Mutating a minibinder against a flavodoxin

The target is a flavodoxin from a Clostridiales bacterium.

Target sequence: MNVGIIIFSRTGNTLSVAEKVRDACLAQGHTAVIERISAENEDPNSKLPVRLKNAPDPVRFDAVIFGAPVQGFSLSPIVKAYLTQIPQITGKEVGCFVTQHFPKPWMGGKQAAKQMCSLCQSKGVVVAEIGIINWMNKSRKGQIDDVASMLSRIGG

Starting minibinder: NKLLEQFGITEEHMREFIRMFYENEDFLEDFIRRMTPDKLEMFLRLLERFDRRMARRMLRKILRRQ

Predicted starting complex, target first:
């Protein structure tokens, strides 16, 4: 399948997970590329409206994997803005992951994941698989490997 | 409790947060740094209901960062 891995990553944590996901997708025989969301102001403390600078087109791909950081018990506002403005993606295979700093998924990751799934549903898809990576968790490497393996089976 | 529901956590999760705040100053500092201002204000109101001493400690740290 032609897989698009569409992410926002401010500190590189989300990008490093996306790279593992891409490598796992390639090992499964997919074509896979990482596409980055960017905004004019990426300051996590800004109260200004989000204005996207780069917003990859998900329609180009057979399958899409969305990745986002958790910000203050919530999905990144940049990823919220992106998922709000994309066209309907009905019929595409969709997976998701979120990266959070804190060690337990209930410390914001579950809430961010739920928000991401809801936004995808508003665009005509039910998210098949979603992963939560806890950066402070001692098992982080195992979490990344498990999520990458899970998401690489998209479409299967 | 409406605030617990807004964070998607239980009372037991809140008690675990408090334990971690007392045990690990870096965790407390990281928590303050990574919360949005609106969510941090809401969390302080919730924290005050469970542990007023920790709520005041967190508030003092927030004010020193401004």
């Amino acid at each position: 399948m032609n897989v698009g891995i569409i992410i926002f990553s401010r500190t590189g944590n989300t990008l490093s997970v996306a790279e593992k996901v891409r490598d796992a997708c390639l090992a499964q025989g997919h074509t896979a590329v990482i596409e980055r969301i960017s905004a004019e102001n990426e300051d996590p403390n800004s109260k200004l409206p989000v204005r996207l600078k780069n917003a990859p087109d998900p329609v180009r791909f057979d399958a899409v994997i969305f990745g986002a950081p958790v910000q203050g018990f919530s999905l990144s506002p940049i990823v919220k803005a992106y998922l709000t403005q994309i066209p309907q993606i009905t019929g595409k295979e969709v997976g998701c992951f979120v990266t959070q700093h804190f060690p337990k998924p209930w410390m914001g990751g579950k809430q961010a994941a739920k928000q991401m799934c809801s936004l995808c549903q508003s665009k005509g898809v039910v998210v098949a698989e979603i992963g939560i990576i806890n950066w402070m968790n001692k098992s982080r490497k195992g979490q990344i490997d498990d999520v990458a393996s899970m998401l690489s089976r998209i479409g299967g | 409790n409406k605030l617990l529901e807004q964070f998607g956590i239980t009372e037991e999760h809140m008690r675990e947060f408090i334990r971690m705040f007392y045990e690990n100053e870096d965790f407390l500092e990281d928590f303050i740094r990574r919360m949005t201002p609106d969510k941090l204000e809401m969390f302080l109101r919730l924290l005050e209901r469970f542990d007023r001493r920790m709520a005041r400690r967190m508030l003092r740290k927030i004010l020193r960062r401004q």

All structures and effects described here are model predictions, and none has been tested in the lab.

1. Problem: The binder's E16 rests against the target's W106. What does E16→K do? Solution: The modelled interaction gets weaker, so the starting design remains the parent sequence. Lysine still touches W106, but its positive charge may be unwelcome near the target's K104.

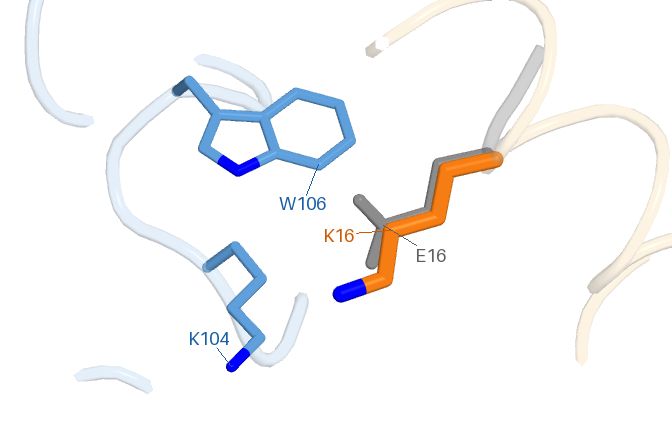
E16→K beside target K104 and W106, with the old side chain gray, the new one orange and target residues blue. Here and below, any dashes link polar atoms that lie close in one sampled model; the description keeps to bonds found in a majority of the models.

2. Problem: P37, in the binder's fourth helix, has no steady target contact. How does P37→K fare? Solution: Predicted binding is improved, and this mutant becomes the parent sequence. K37 lies against the target's N45 and hydrogen-bonds to it through the backbone, plausibly using the amide hydrogen that proline lacks. Binder G8, T36 and K39 also gain contacts, while F27 and M35 lose some.

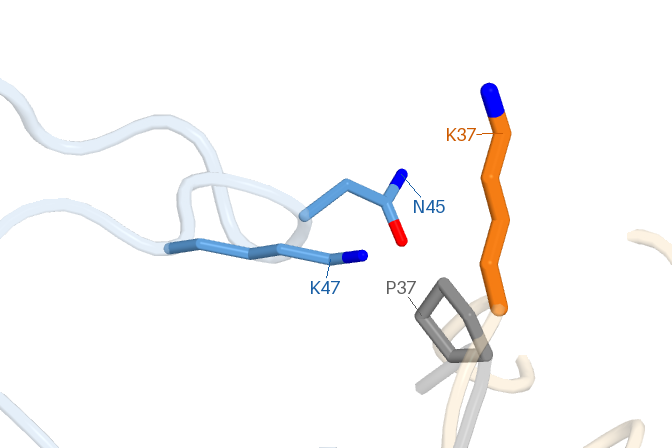
P37→K with target N45 and K47.

3. Problem: With K37 now meeting the target's N45, what happens with K37→T? Solution: Predicted binding is essentially unchanged, and lysine stays. Threonine keeps the backbone hydrogen bond and trades packing for further hydrogen bonding to N45. This suggests that the backbone matters more here than the charge.

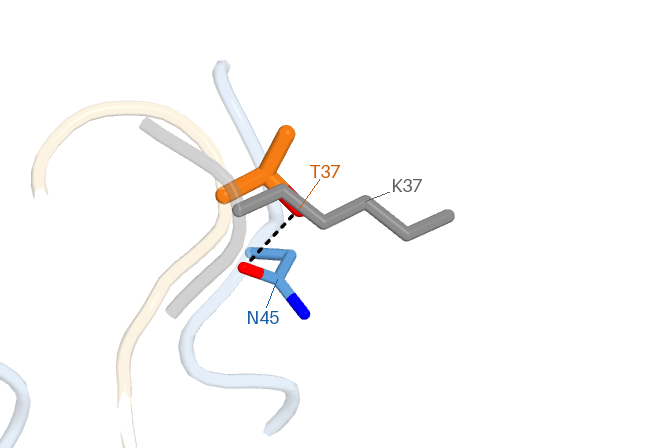
K37→T with target N45.

4. Problem: The binder's loop residue I9 leans on the target's W106. What is the effect of I9→A? Solution: It is predicted to be very harmful. Alanine makes no steady contact, probably because a methyl group is too short to cover the tryptophan ring. A salt bridge from binder D38 to target K47 appears but does not compensate.

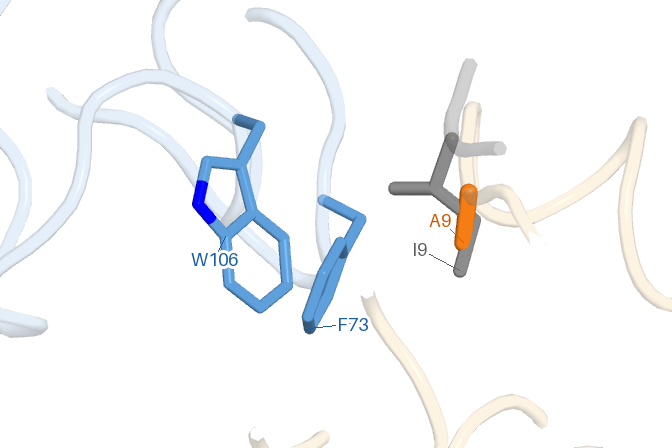
I9→A with target F73 and W106.

5. Problem: F27, in the binder's third helix, sits against the target's F102. How does F27→L compare? Solution: Predicted binding is reduced. Leucine still touches F102 and also reaches target M136, while binder K37 loses its packing against N45. A branched side chain may match F102 less well than a flat ring does.

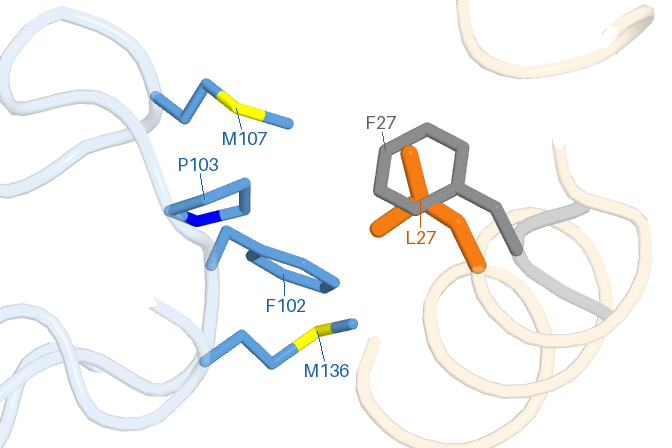
F27→L with target F102, P103, M107 and M136.

6. Problem: What does F27→W make of the same contact with target F102? Solution: The modelled interaction weakens. Tryptophan touches the target's M107 instead of F102. Since both a smaller and a larger side chain fall short, the site seems to suit phenylalanine's particular shape.

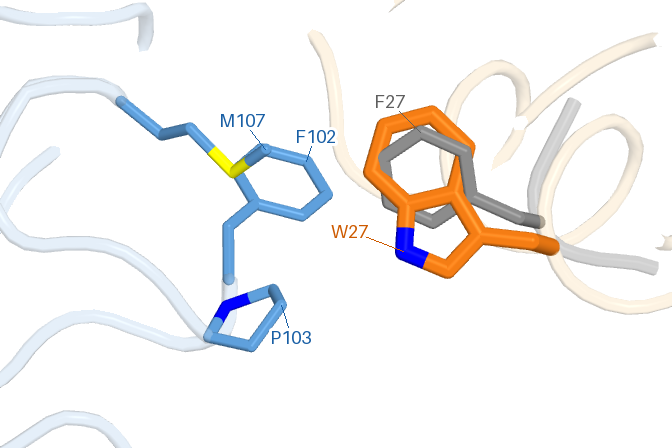
F27→W with target F102, P103 and M107.

7. Problem: F31, further along that helix, contacts the target's F73 and F102. What follows from F31→E? Solution: Predicted binding is sharply reduced, and the model cannot place the binder with confidence. Burying a carboxylate against these greasy rings would mean stripping away its water with nothing to offset the charge, which is the likely cause.

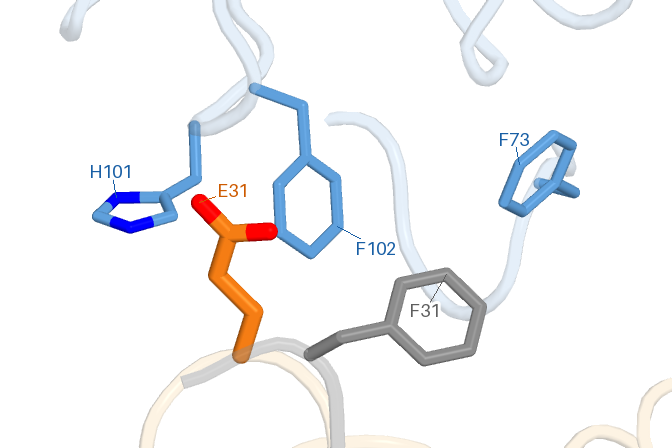
F31→E, laid onto the parent sequence's pose, with target F73, H101 and F102.

8. Problem: The binder's F17 touches target F73, W106 and M107, while its D38 only grazes target K47. How do F17→Y and D38→H work together? Solution: The pair is predicted to be harmful. Tyrosine keeps the same partners, histidine finds no steady one, and binder G8, D30 and T36 lose contacts. The added hydroxyl or the lost negative charge could be responsible.

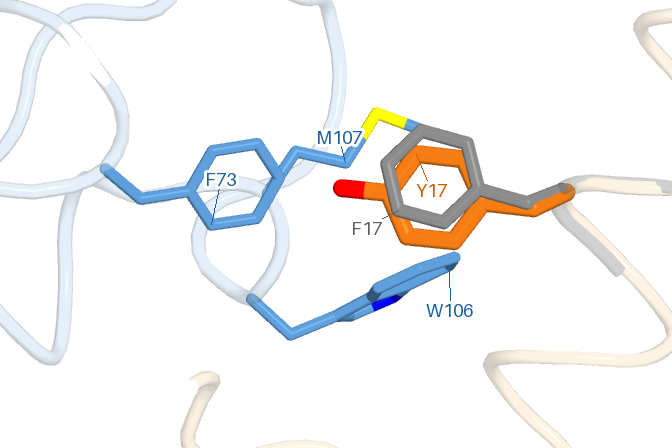
F17→Y with target F73, W106 and M107.

9. Problem: F7, in the binder's first helix, lies on target F73, and E16 on target W106. What comes of combining F7→M and E16→R? Solution: The modelled interaction gets much weaker, with no reliable binding arrangement. The mutant both removes an aromatic ring and reverses a charge, and this result cannot separate the two.

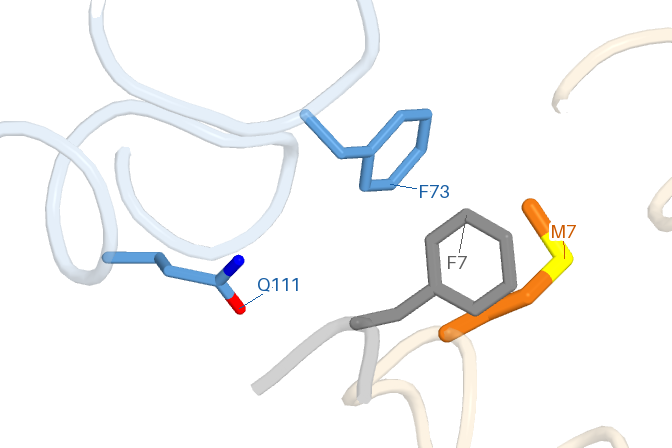
F7→M with target F73 and Q111.

10. Problem: Starting again from F7 against the target's F73, what does F7→E do? Solution: Predicted binding falls steeply, and the binder's position becomes uncertain. As at binder position 31, a charged side chain is probably a poor replacement for a ring that covers F73.

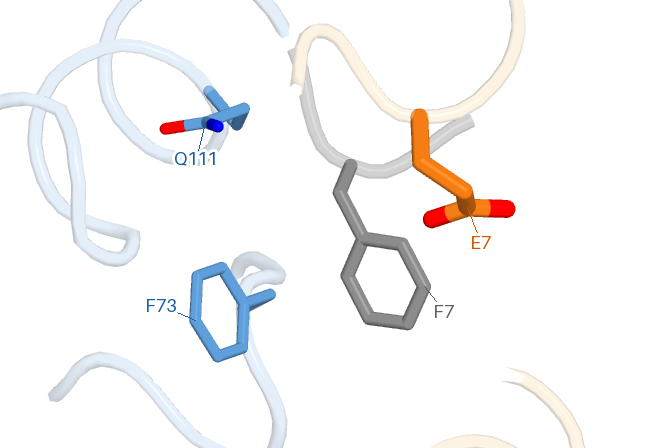
F7→E with target F73 and Q111.

11. Problem: Binder F27 touches target F102, and the binder's loop residue T36 touches target P44. What is the result of F27→P with T36→L? Solution: Together they are predicted to be very harmful, leaving no trustworthy model of the complex. Proline is a natural suspect because it removes the ring and can disrupt a helix, but leucine's share is unknown.

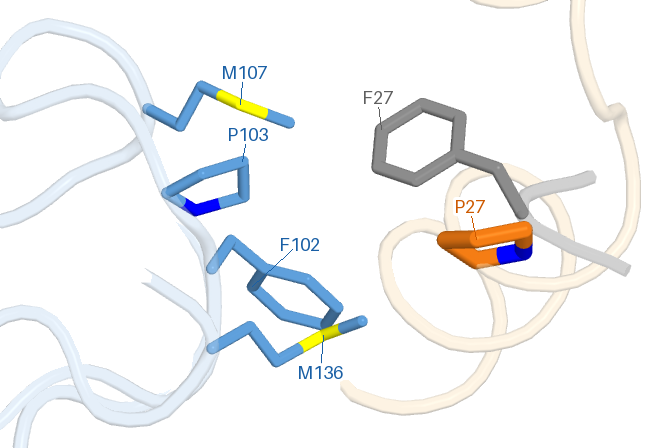
F27→P with target F102, P103, M107 and M136.

12. Problem: E16 still contacts the target's W106 in the parent sequence. How does E16→R behave alone? Solution: The modelled interaction gets far weaker, and no convincing placement emerges. Lysine and arginine both do worse than glutamate, consistent with repulsion from the target's K104. This mutation could also account for mutant 9, so the effect of F7→M stays unresolved.

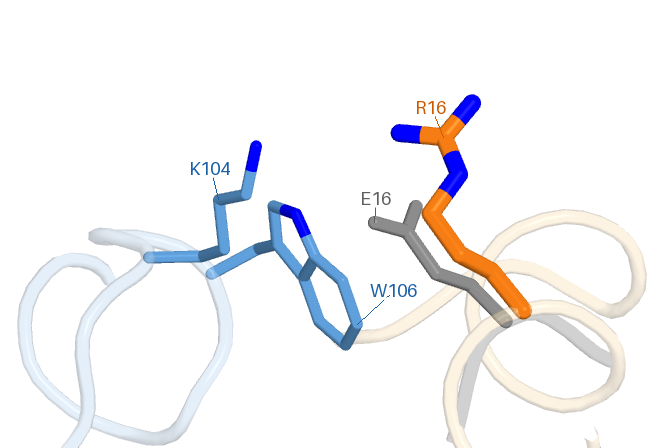
E16→R, laid onto the parent sequence's pose, with target K104 and W106.

13. Problem: R34, at the end of the binder's third helix, lies against target H101 and F102. What about R34→V? Solution: It is predicted to be helpful and joins the parent sequence. Valine keeps both partners, although binder D30 stops packing against H101. A compact nonpolar group may suit these rings better than a long, flexible, charged one.

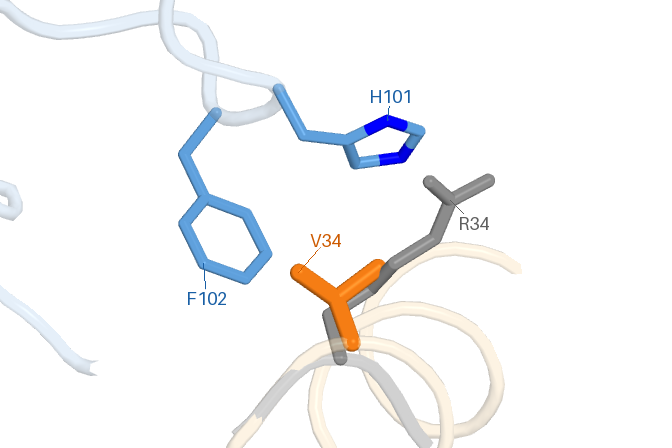
R34→V with target H101 and F102.

14. Problem: Binder F31 spans the target's F73 and F102. How does F31→L affect the interface? Solution: Predicted binding is greatly reduced. Leucine holds on to F102 but loses F73, and the backbone hydrogen bond between binder Q6 and target Q111 disappears. Being hydrophobic is apparently not enough here, as the position seems to need the reach of the ring.

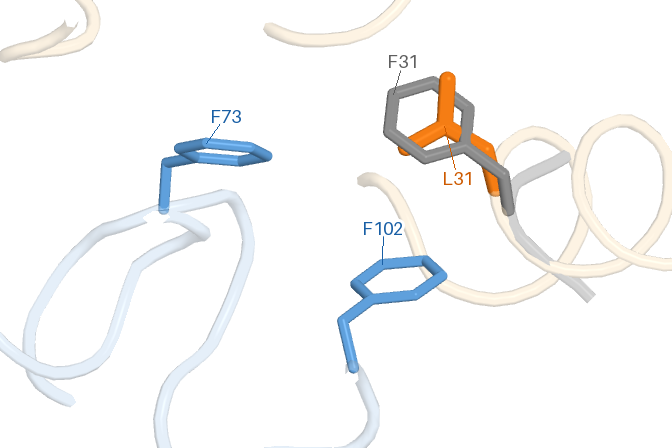
F31→L with target F73 and F102.

15. Problem: Binder F17 contacts target F73, W106 and M107, and binder T36 contacts target P44. What happens with F17→L and T36→P? Solution: The modelled interaction gets stronger, and both mutations enter the parent sequence. L17 keeps only W106, while P36 settles against target Q71 and G72. Binder I9 now reaches F73, D30 packs against H101 again, and M35 regains G72. Proline may stiffen the loop and leucine may let its neighbors repack, but neither is tested alone.

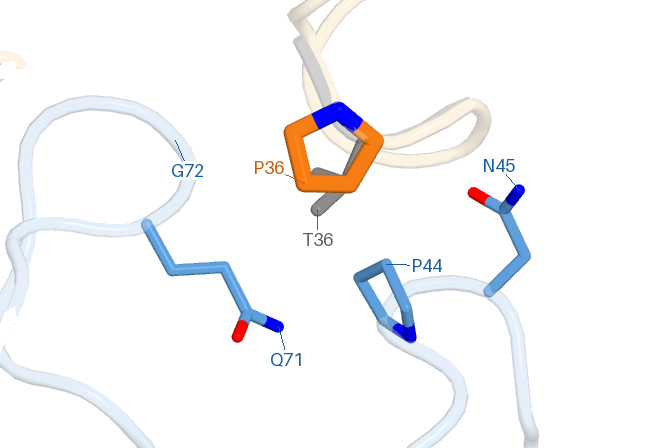
T36→P with target P44, N45, Q71 and G72.

16. Problem: The binder's loop residue M35 lies across target G72 and F73. What does M35→F change? Solution: Predicted binding is reduced. Phenylalanine keeps both partners, and binder E16 even gains a salt bridge to target K104, so the contacts do not explain the loss. Methionine's flexibility may allow a closer fit.

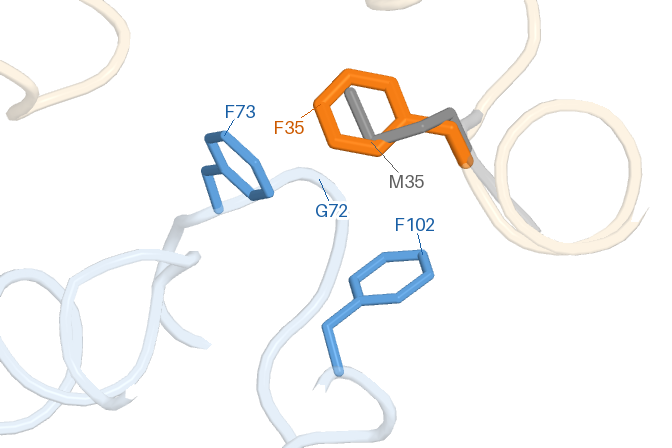
M35→F with target G72, F73 and F102.

17. Problem: Binder L17 touches target W106, and M35 touches target G72 and F73. How does the combination of L17→Y and M35→G fare? Solution: It is predicted to be very harmful. Tyrosine adds contact with target M107, but glycine has no steady partner. Binder K39 picks up F73 as I9 loses it, and D30 lets go of H101. Losing methionine's packing and loosening the loop is a plausible cause, though tyrosine may contribute.

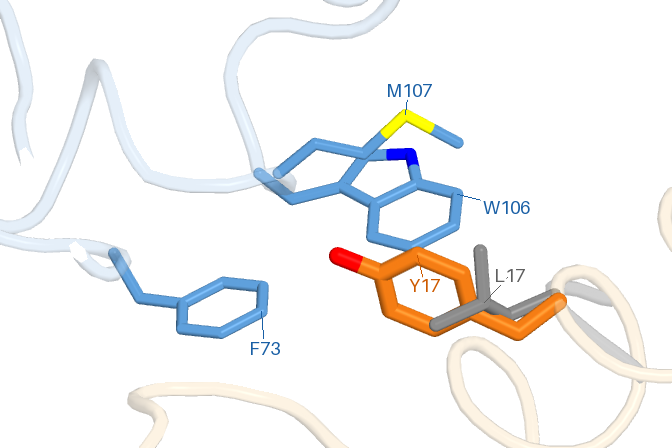
L17→Y with target F73, W106 and M107.

The best design overall is mutant 15, which carries F17→L, R34→V, T36→P and P37→K. Its interface is modelled with confidence, and its predicted binding is much better than the starting design's.

Final minibinder: NKLLEQFGITEEHMRELIRMFYENEDFLEDFIRVMPKDKLEMFLRLLERFDRRMARRMLRKILRRQ

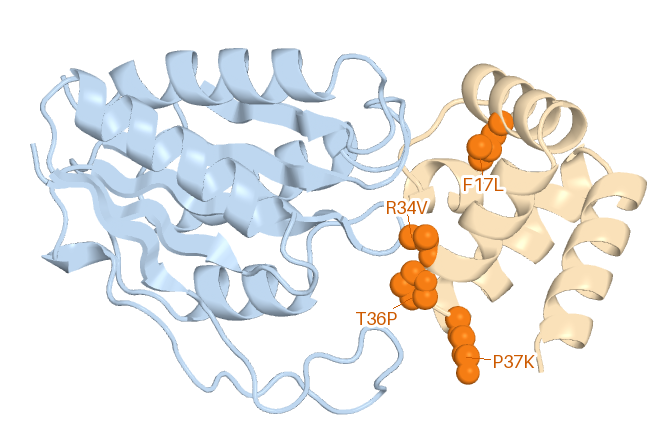
The final complex, with the target pale blue, the binder pale orange and side chains that differ from the start as orange spheres.

The predictions favor a binder that covers the target's aromatic loop residues F73, F102 and W106 with well-fitted nonpolar side chains. On the binder, that means phenylalanine at 7 against F73, at 27 against F102 and at 31 against both, with isoleucine at 9 reaching F73 and W106. Methionine at 35 and valine at 34 extend this cover to target G72 and H101. Leucine at 17 and proline at 36 are favored as a pair.

Around the edge, the models prefer glutamate at binder position 16, near target K104, and a residue at 37 whose backbone can hydrogen-bond to target N45, such as lysine or threonine. Binder Q6 and G8 make backbone hydrogen bonds to target Q111, and D30 hydrogen-bonds to H101. The changes to avoid, according to the predictions, are a negative charge at 7 or 31, a positive charge at 16, smaller side chains at 9 or 31, a smaller or larger one at 27, and phenylalanine at 35.